Client: My target is a phage protein from Cyclobacteriaceae: MISEKELKELKARLPYGYFKKTIEKSGMSERSVAYFFSGQSYNLDIHAAAIQVADEYEELKAVKLKRKNAVSHG

My starting nanobody, numbered sequentially along the chain, is: QVQLAESGGGLVQPGGSLRLSCSASGGISRITYMGWYRQAPGKQRELVASIIGYRSPRTNYADSVKGRFTISRDNVEKRVYLEMNNLKPEDTAVYYCNARVNGVNYWGQGTQVTVSS

Modelled complex:
């Protein structure tokens, strides 16, 4: 089960387009994914998919930051 | 396809400690959900501990093992560990590593943990 606070914290990590990405990664229906993000239900596959989307986004931002810093040295 | 291999099981006295390890192999670079389950003879397989994510991982434990068991993972290598302390005879079971990837469960072959004097 995910708390309202945990869910809010997860949502804050997610990129634009997270809803569609979560559907794709979880293999779950649009309705089920919507219920998870609204806090109306809990599903492990959706929870894991959403965390994967967030983790990948944070990794992408970290790579872009490294690239920006390397270019701006001088 | 993900393949899981457990190690670290064995025979230990009550109060003892064991560390289980699970390695994942296959064409997948990252596994968001991993867990440990156990099954004693004549009983249903039950969740022992799970870990979700790798940057700020969320852990979960069965009540019967809280404070005694710790799940962790190696973010660079696709490994998950279960550190088991203060082992009791009721912890005797086959322990299975689990990974859930794109809605599909993968299981290891299991490793026997026996707690007996």
């Amino acid at each position: 089960m995910i708390s309202e606070k945990e869910l809010k914290e997860l949502k804050a990590r997610l990129p634009y387009g997270y809803f569609k990405k979560t559907i794709e990664k979880s293999g779950m229906s649009e309705r089920s994914v919507a219920y998870f993000f609204s806090g109306q239900s809990y599903n492990l596959d959706i929870h894991a998919a959403a965390i994967q989307v967030a983790d990948e986004y944070e990794e992408l931002k970290a790579v872009k930051l490294k690239r920006k810093n390397a270019v701006s040295h001088g | 396809q993900v393949q899981l291999a457990e190690s670290g099981g064995g025979l230990v006295q009550p109060g003892g400690s064991l560390r289980l390890s699970c390695s994942a192999s296959g064409g997948i670079s990252r596994i968001t959900y991993m867990g440990w389950y156990r099954q004693a003879p004549g009983k249903q397989r039950e969740l022992v501990a799970s870990i979700i994510g790798y940057r700020s991982p969320r852990t979960n434990y069965a009540d019967s093992v809280k404070g005694r068991f710790t799940i962790s993972r190696d973010n660079v290598e696709k490994r998950v560990y279960l550190e088991m302390n203060n082992l009791k005879p009721e912890d005797t079971a086959v322990y299975y590593c689990n990974a859930r990837v794109n809605g599909v469960n993968y299981w290891g072959q299991g490793t026997q943990v026996t707690v007996s004097s």

Consultant: Nothing here is measured; every structure and every effect on binding is a model's prediction.

Client: In the first round, is the predicted effect of G53H with R55V on affinity positive, negative, or null?

Consultant: Negative. In the binder's CDR2 loop, Gly53 grazes target Ile51 and Asp55, while Arg55 rests against target Glu58. Histidine may crowd a spot that suits tiny glycine, and valine removes a positive charge beside an acidic patch. The variant has no reliable pose, so both reasons are inferences. The starting design remains the baseline.

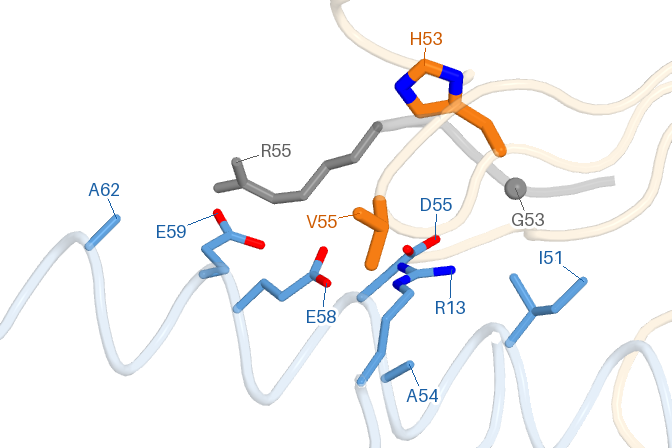
G53H and R55V overlaid on the earlier pose near target Ile51, Asp55 and Glu58, with old side chains gray, new ones orange and target residues blue. Dashes in these pictures mark polar contacts in a single prediction; the text goes by what most predictions agree on, which may be fewer bonds.

Client: What would you expect R100A with N102W to do to the strength of binding?

Consultant: Probably weaken it. In CDR3, binder Arg100 forms a salt bridge with target Asp45, and Asn102 just reaches target Lys25. Alanine cannot keep that charge pair, and tryptophan adds considerable bulk. Either could explain why the variant cannot be placed with confidence. Neither is kept.

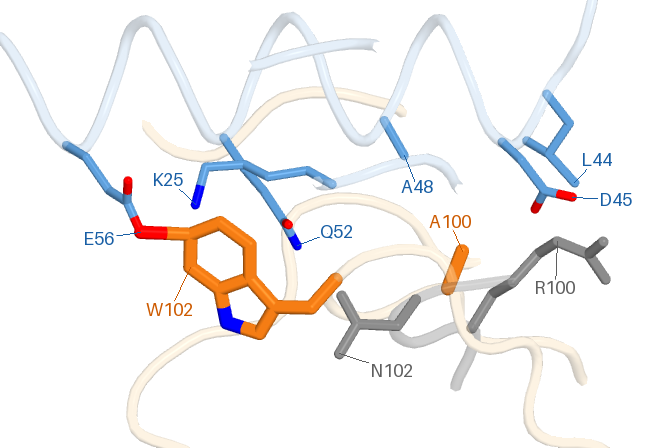
R100A and N102W, with target Lys25, Leu44 and Asp45.

Client: I need a short answer: what is the expected effect of T32E with Y54N?

Consultant: Essentially none. In CDR1, binder Thr32 lies against target Ala48 and Ile51, whereas glutamate only brushes target Gln52. Binder Asn54 loses Tyr54's backbone hydrogen bond to target Asp55. The pose shifts, breaking other contacts, including binder Arg30's salt bridge to target Glu59, but binder Tyr33 gains a hydrogen bond to target Asp45 and packing against Ala48. The gains may offset the losses, and the baseline stands.

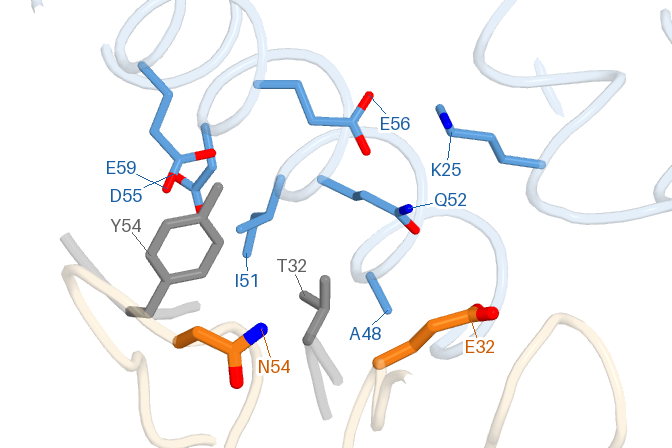
T32E and Y54N, with target Ala48, Ile51, Gln52 and Asp55.

Client: Does R58Y with R100A leave binding unchanged?

Consultant: No, predicted binding goes down. Binder Arg58 pairs with target Glu6, hydrogen-bonds to the backbone of Met1 and leans on His47. These mutations remove both that salt bridge and binder Arg100's bridge to target Asp45, and no convincing pose emerges. Lost charge pairing is a plausible cause, though neither mutation is isolated. Both are dropped.

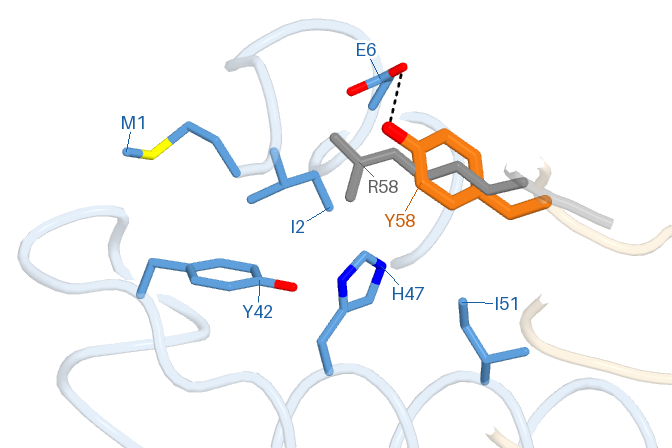
R58Y, with target Met1, Glu6 and His47.

Client: Should I prioritize T32V with I52L when choosing which binders to make?

Consultant: Yes; predicted binding rises. Binder Val32 keeps threonine's contacts with target Ala48 and Ile51 and adds Gln52. Binder Ile52 meets only target Ile51, but leucine also reaches Leu44, His47 and Ala48. Valine replaces a hydroxyl with a methyl, and leucine branches farther from the backbone, so both plausibly fit this largely nonpolar helix face better. The pair enters the baseline.

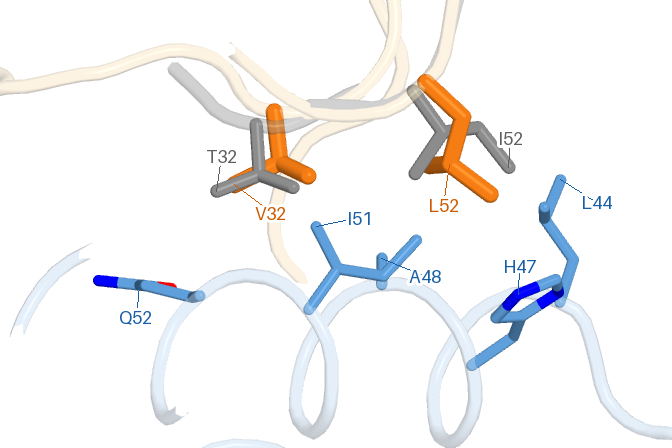
T32V and I52L, with target Leu44, His47, Ala48, Ile51 and Gln52.

Client: Is the modelled effect of G53N with R55N on affinity positive, negative, or null?

Consultant: Negative. In this baseline, binder Arg55 makes a salt bridge with target Glu58, which neutral asparagine cannot reproduce. Replacing binder Gly53 also puts a side chain close to target Ile51 and Asp55. Without a trustworthy pose, lost charge and crowding both remain guesses. The baseline holds.

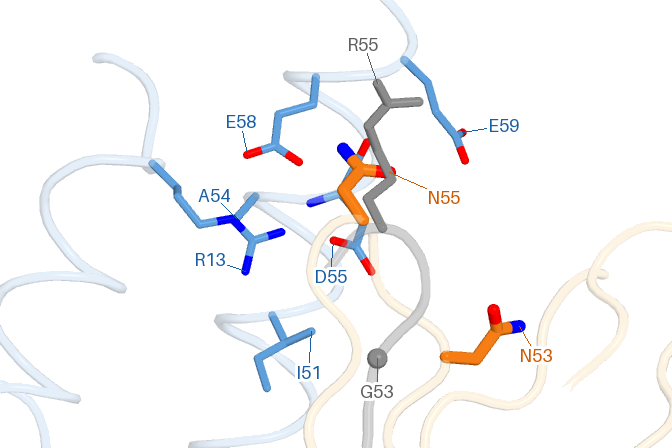
G53N and R55N overlaid on the earlier pose, with target Ile51, Asp55 and Glu58.

Client: What would you expect V101Q with N102D to do to binding, if anything?

Consultant: Probably strengthen it. Where binder Asn102 only skims target Lys25, aspartate forms a salt bridge with it and hydrogen-bonds to target Gln52. Binder Gly103 gains a backbone-to-backbone hydrogen bond with Lys25 too. Binder Val101 has no lasting contact, and glutamine merely grazes target Gln52 and Glu56. The contacts point toward the new charge pair, but the mutations arrive together, and both join the baseline.

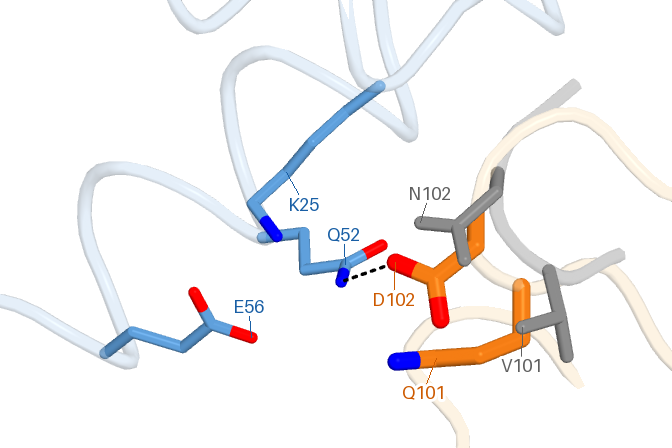
V101Q and N102D, with the old binder overlaid on the new pose beside target Lys25, Gln52 and Glu56.

Client: Briefly, what is the expected effect of Y54F?

Consultant: It is expected to have no real effect. Binder Phe54 keeps the backbone hydrogen bond and packing with target Asp55, and spreads onto Glu56 and Glu59. Binder Arg55 gains a backbone hydrogen bond to target Asp55, while binder Asp102 loses its own to target Gln52. The hydroxyl seems dispensable here, but the baseline retains tyrosine.

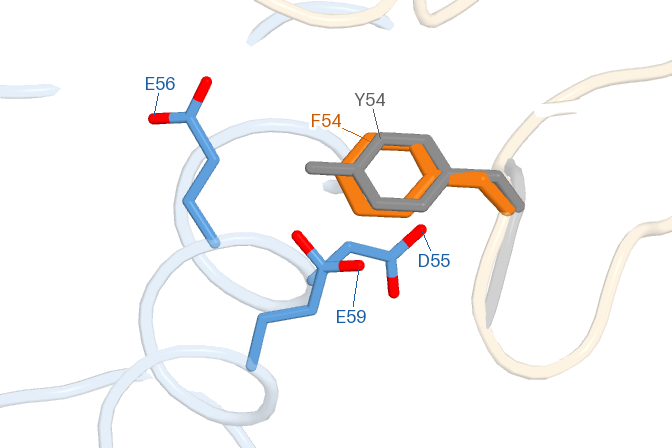
Y54F, with target Asp55, Glu56 and Glu59.

Client: Does R30I with L52I leave binding unchanged?

Consultant: No, predicted binding drops sharply. Isoleucine cannot replace binder Arg30's salt bridge to target Glu59, and reverting binder Leu52 probably sacrifices its reach to target His47 and Ala48. No dependable pose remains to show which matters more, and neither mutation is kept.

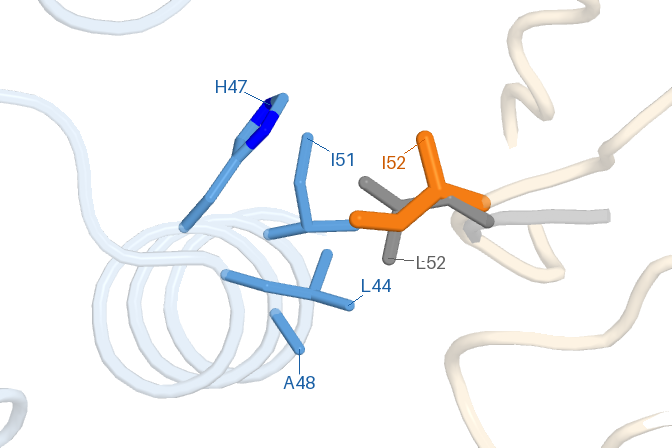
L52I, with target Leu44, His47, Ala48 and Ile51.

Client: Should I prioritize R55H with G103K?

Consultant: No, keep the baseline; modelled binding falls steeply. Binder Arg55 lies against target Asp55, and binder Gly103 bonds to the backbone of target Lys25. Lysine could distort that close approach and repel Lys25, while histidine offers less reach and charge than arginine. The variant's placement is too uncertain to confirm either idea.

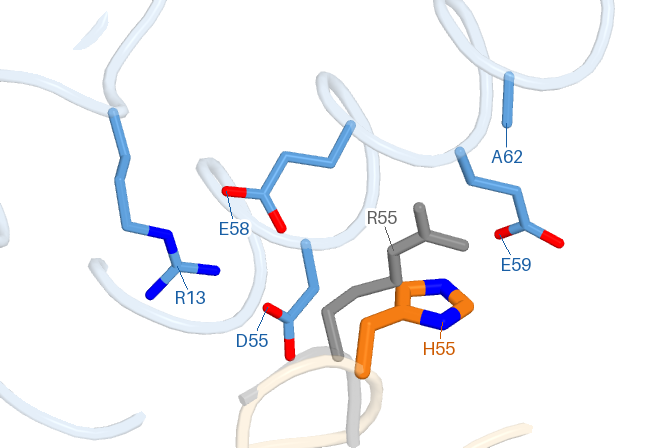
R55H, with target Arg13, Asp55 and Glu58.

Client: Is the predicted effect of R100K on affinity positive, negative, or null?

Consultant: Positive. Binder Lys100 preserves arginine's salt bridge to target Asp45 and its packing against Leu44, and adds Ala48. Hydrogen bonds also appear from binder Tyr54 to target Glu59 and from binder Asn105 to target Asp45. This lone mutation earns the credit, perhaps because a slimmer positive group settles more closely against the helix. It joins the baseline.

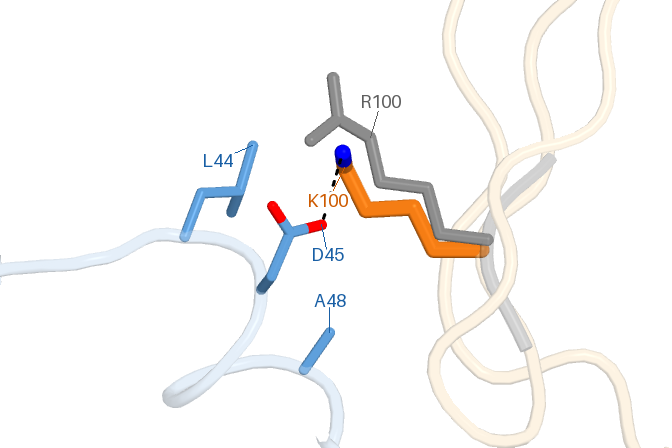
R100K, with target Leu44, Asp45 and Ala48.

Client: What would you expect R55H with R58N to do to binding strength?

Consultant: Probably weaken it. Binder His55 retains arginine's packing against target Asp55 and Glu58 and adds a hydrogen bond to the Asp55 backbone. However, binder Asn58 hardly reaches target Glu6, so Arg58's salt bridge disappears. Binder Val32 also leaves target Ala48, and binder Tyr54 loses its bond to target Glu59. These losses seem to outweigh the gain, so the baseline stays.

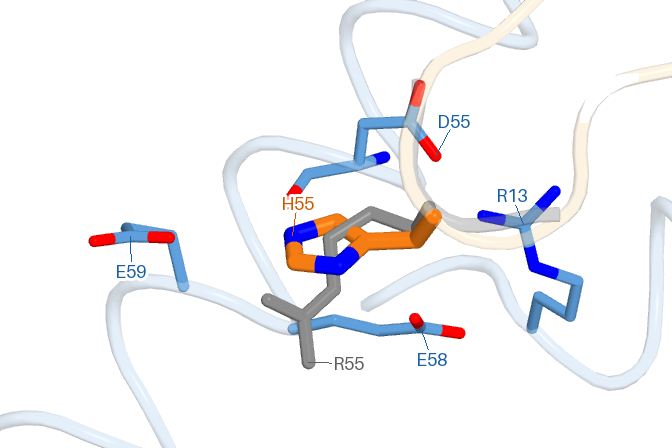
R55H, with target Asp55, Glu58 and Glu59.

Client: For my report, what is the expected effect of L52F with R55E?

Consultant: It is expected to diminish binding greatly. Binder Leu52 nestles against target His47, Ala48 and Ile51, where a rigid ring may not fit. Glutamate in place of binder Arg55 would face target Asp55 and Glu58, inviting repulsion. The model finds no credible arrangement, and both mutations are set aside.

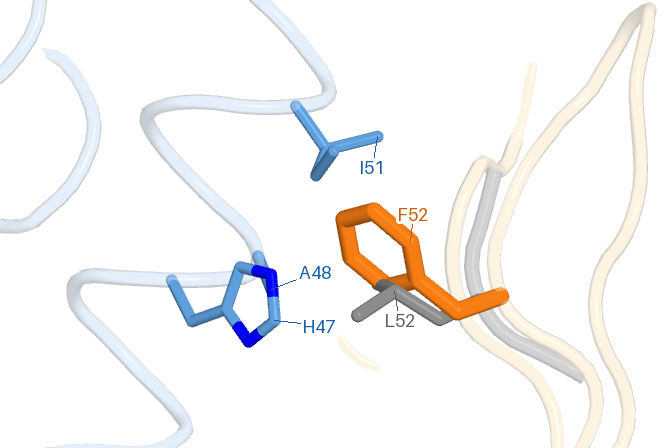
L52F overlaid on the earlier pose, with target His47, Ala48 and Ile51.

Client: Does Y33N with N105Y leave binding unchanged?

Consultant: No, computed binding goes far down. Binder Tyr33 covers target Leu44, whereas asparagine instead touches target Ala48 and bonds to its backbone. Binder Tyr105 keeps asparagine's hydrogen bond to target Asp45. Elsewhere, binder Val32 loses target Ala48 and binder Tyr54 loses contacts with target Asp55 and Glu59, although binder Arg58 regains target Met1 and His47. Lost aromatic packing may matter, but these mixed changes do not explain so large a fall. The baseline is unchanged.

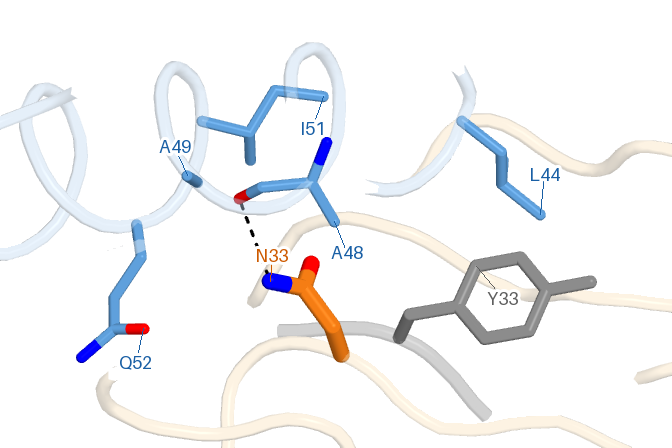
Y33N, with target Leu44, Ala48 and Ile51.

Client: Should I prioritize L52F on its own?

Consultant: No, deprioritize it; predicted binding falls heavily. Leucine's fit against target His47, Ala48 and Ile51 gives way to an uncertain pose even with binder Arg55 intact. Phenylalanine alone is enough to do the damage, suggesting that this site selects for size and shape as well as hydrophobicity. Leucine stays.

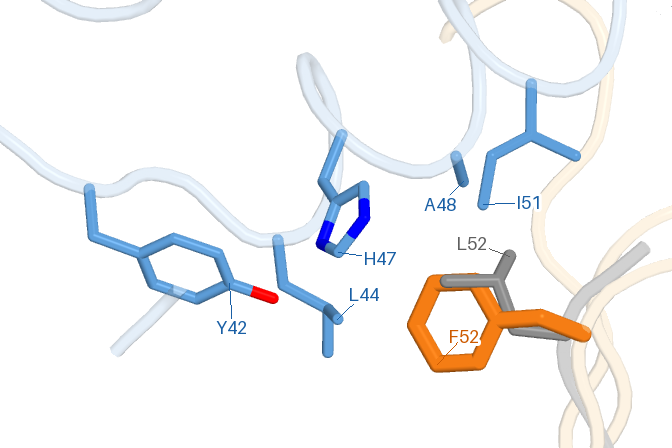
L52F, with target Tyr42, His47, Ala48 and Ile51.

Client: Is the computed effect of Y54R with Q101N on affinity positive, negative, or null?

Consultant: Strongly negative. Binder Arg54 trades tyrosine's packing and hydrogen bonds for salt bridges with target Asp55 and Glu59. Binder Asn101 still skims target Gln52 but no longer Glu56. Meanwhile, binder Arg55, Lys100 and Asn105 lose contacts with target Asp55, Ala48 and Asp45, respectively. Exposed salt bridges may not repay a poorer fit, though the cause is not isolated. Neither mutation is adopted.

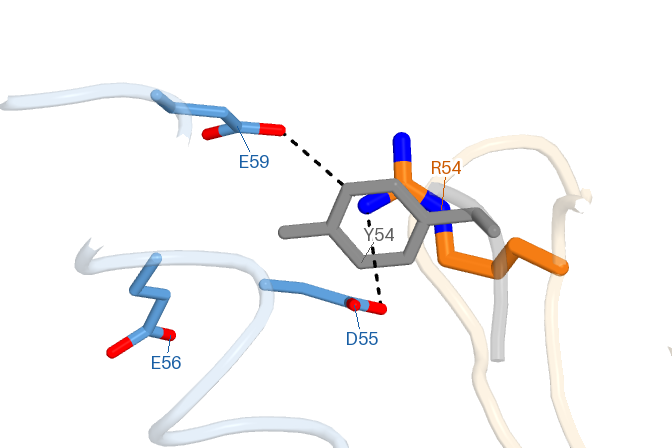
Y54R, with target Asp55, Glu56 and Glu59.

Client: What would you expect R55Y with K100M to do to binding?

Consultant: Probably weaken it a great deal. Methionine resembles binder Lys100 in shape but cannot form its salt bridge with target Asp45. Tyrosine removes binder Arg55's charge beside target Asp55 and Glu58. Lost attraction is a reasonable inference, though there is no firm pose to inspect. The baseline stands.

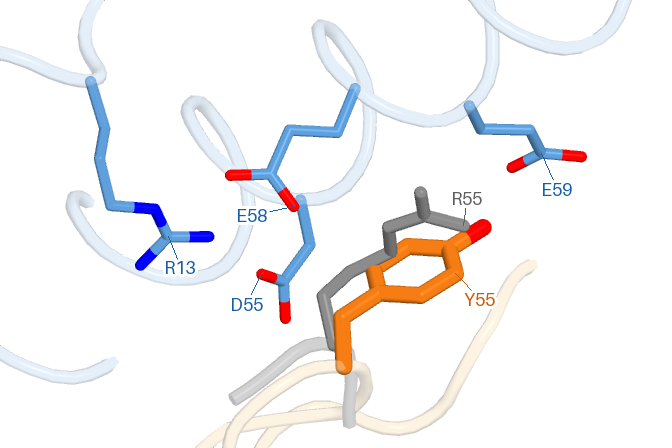
R55Y, with target Arg13, Asp55 and Glu58.

Client: Which design comes out best overall?

Consultant: The one carrying T32V, I52L, R100K, V101Q and N102D. It has a confidently modelled interface and is predicted to bind far better than the start: QVQLAESGGGLVQPGGSLRLSCSASGGISRIVYMGWYRQAPGKQRELVASILGYRSPRTNYADSVKGRFTISRDNVEKRVYLEMNNLKPEDTAVYYCNAKQDGVNYWGQGTQVTVSS

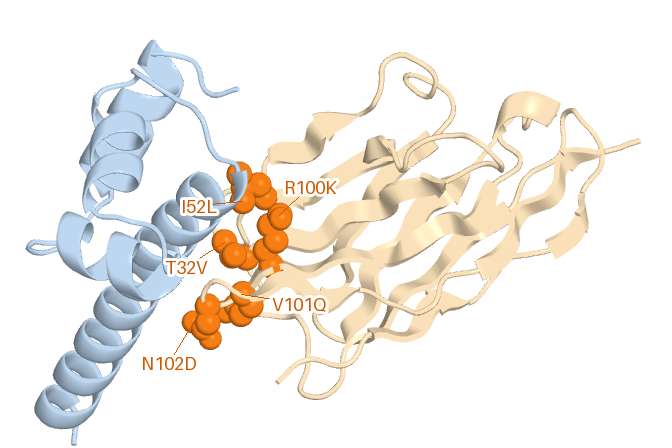
The whole final complex, with the target pale blue, the binder pale orange and side chains that differ from the start as orange spheres.

Client: What does this target want from a binder?

Consultant: The predictions favor moderately sized aliphatic side chains, binder Val32 and Leu52, against the target helix around Ala48 and Ile51. Aromatic rings flank them: binder Tyr33 on target Leu44, and tyrosine or phenylalanine at binder position 54 on target Asp55.

Around that core, they favor complementary charges. Binder Lys100, preferred over arginine, pairs with target Asp45. Binder Arg30, Arg55 and Arg58 face target Glu59, Glu58 and Glu6, respectively, and binder Asp102 meets target Lys25, despite having acidic Glu56 nearby.

They argue most clearly against phenylalanine at binder position 52. With less certainty, because those mutations come in pairs, they also argue against removing the positive charges, replacing binder Tyr33, putting arginine at binder position 54, or adding side chains at binder Gly53 and Gly103.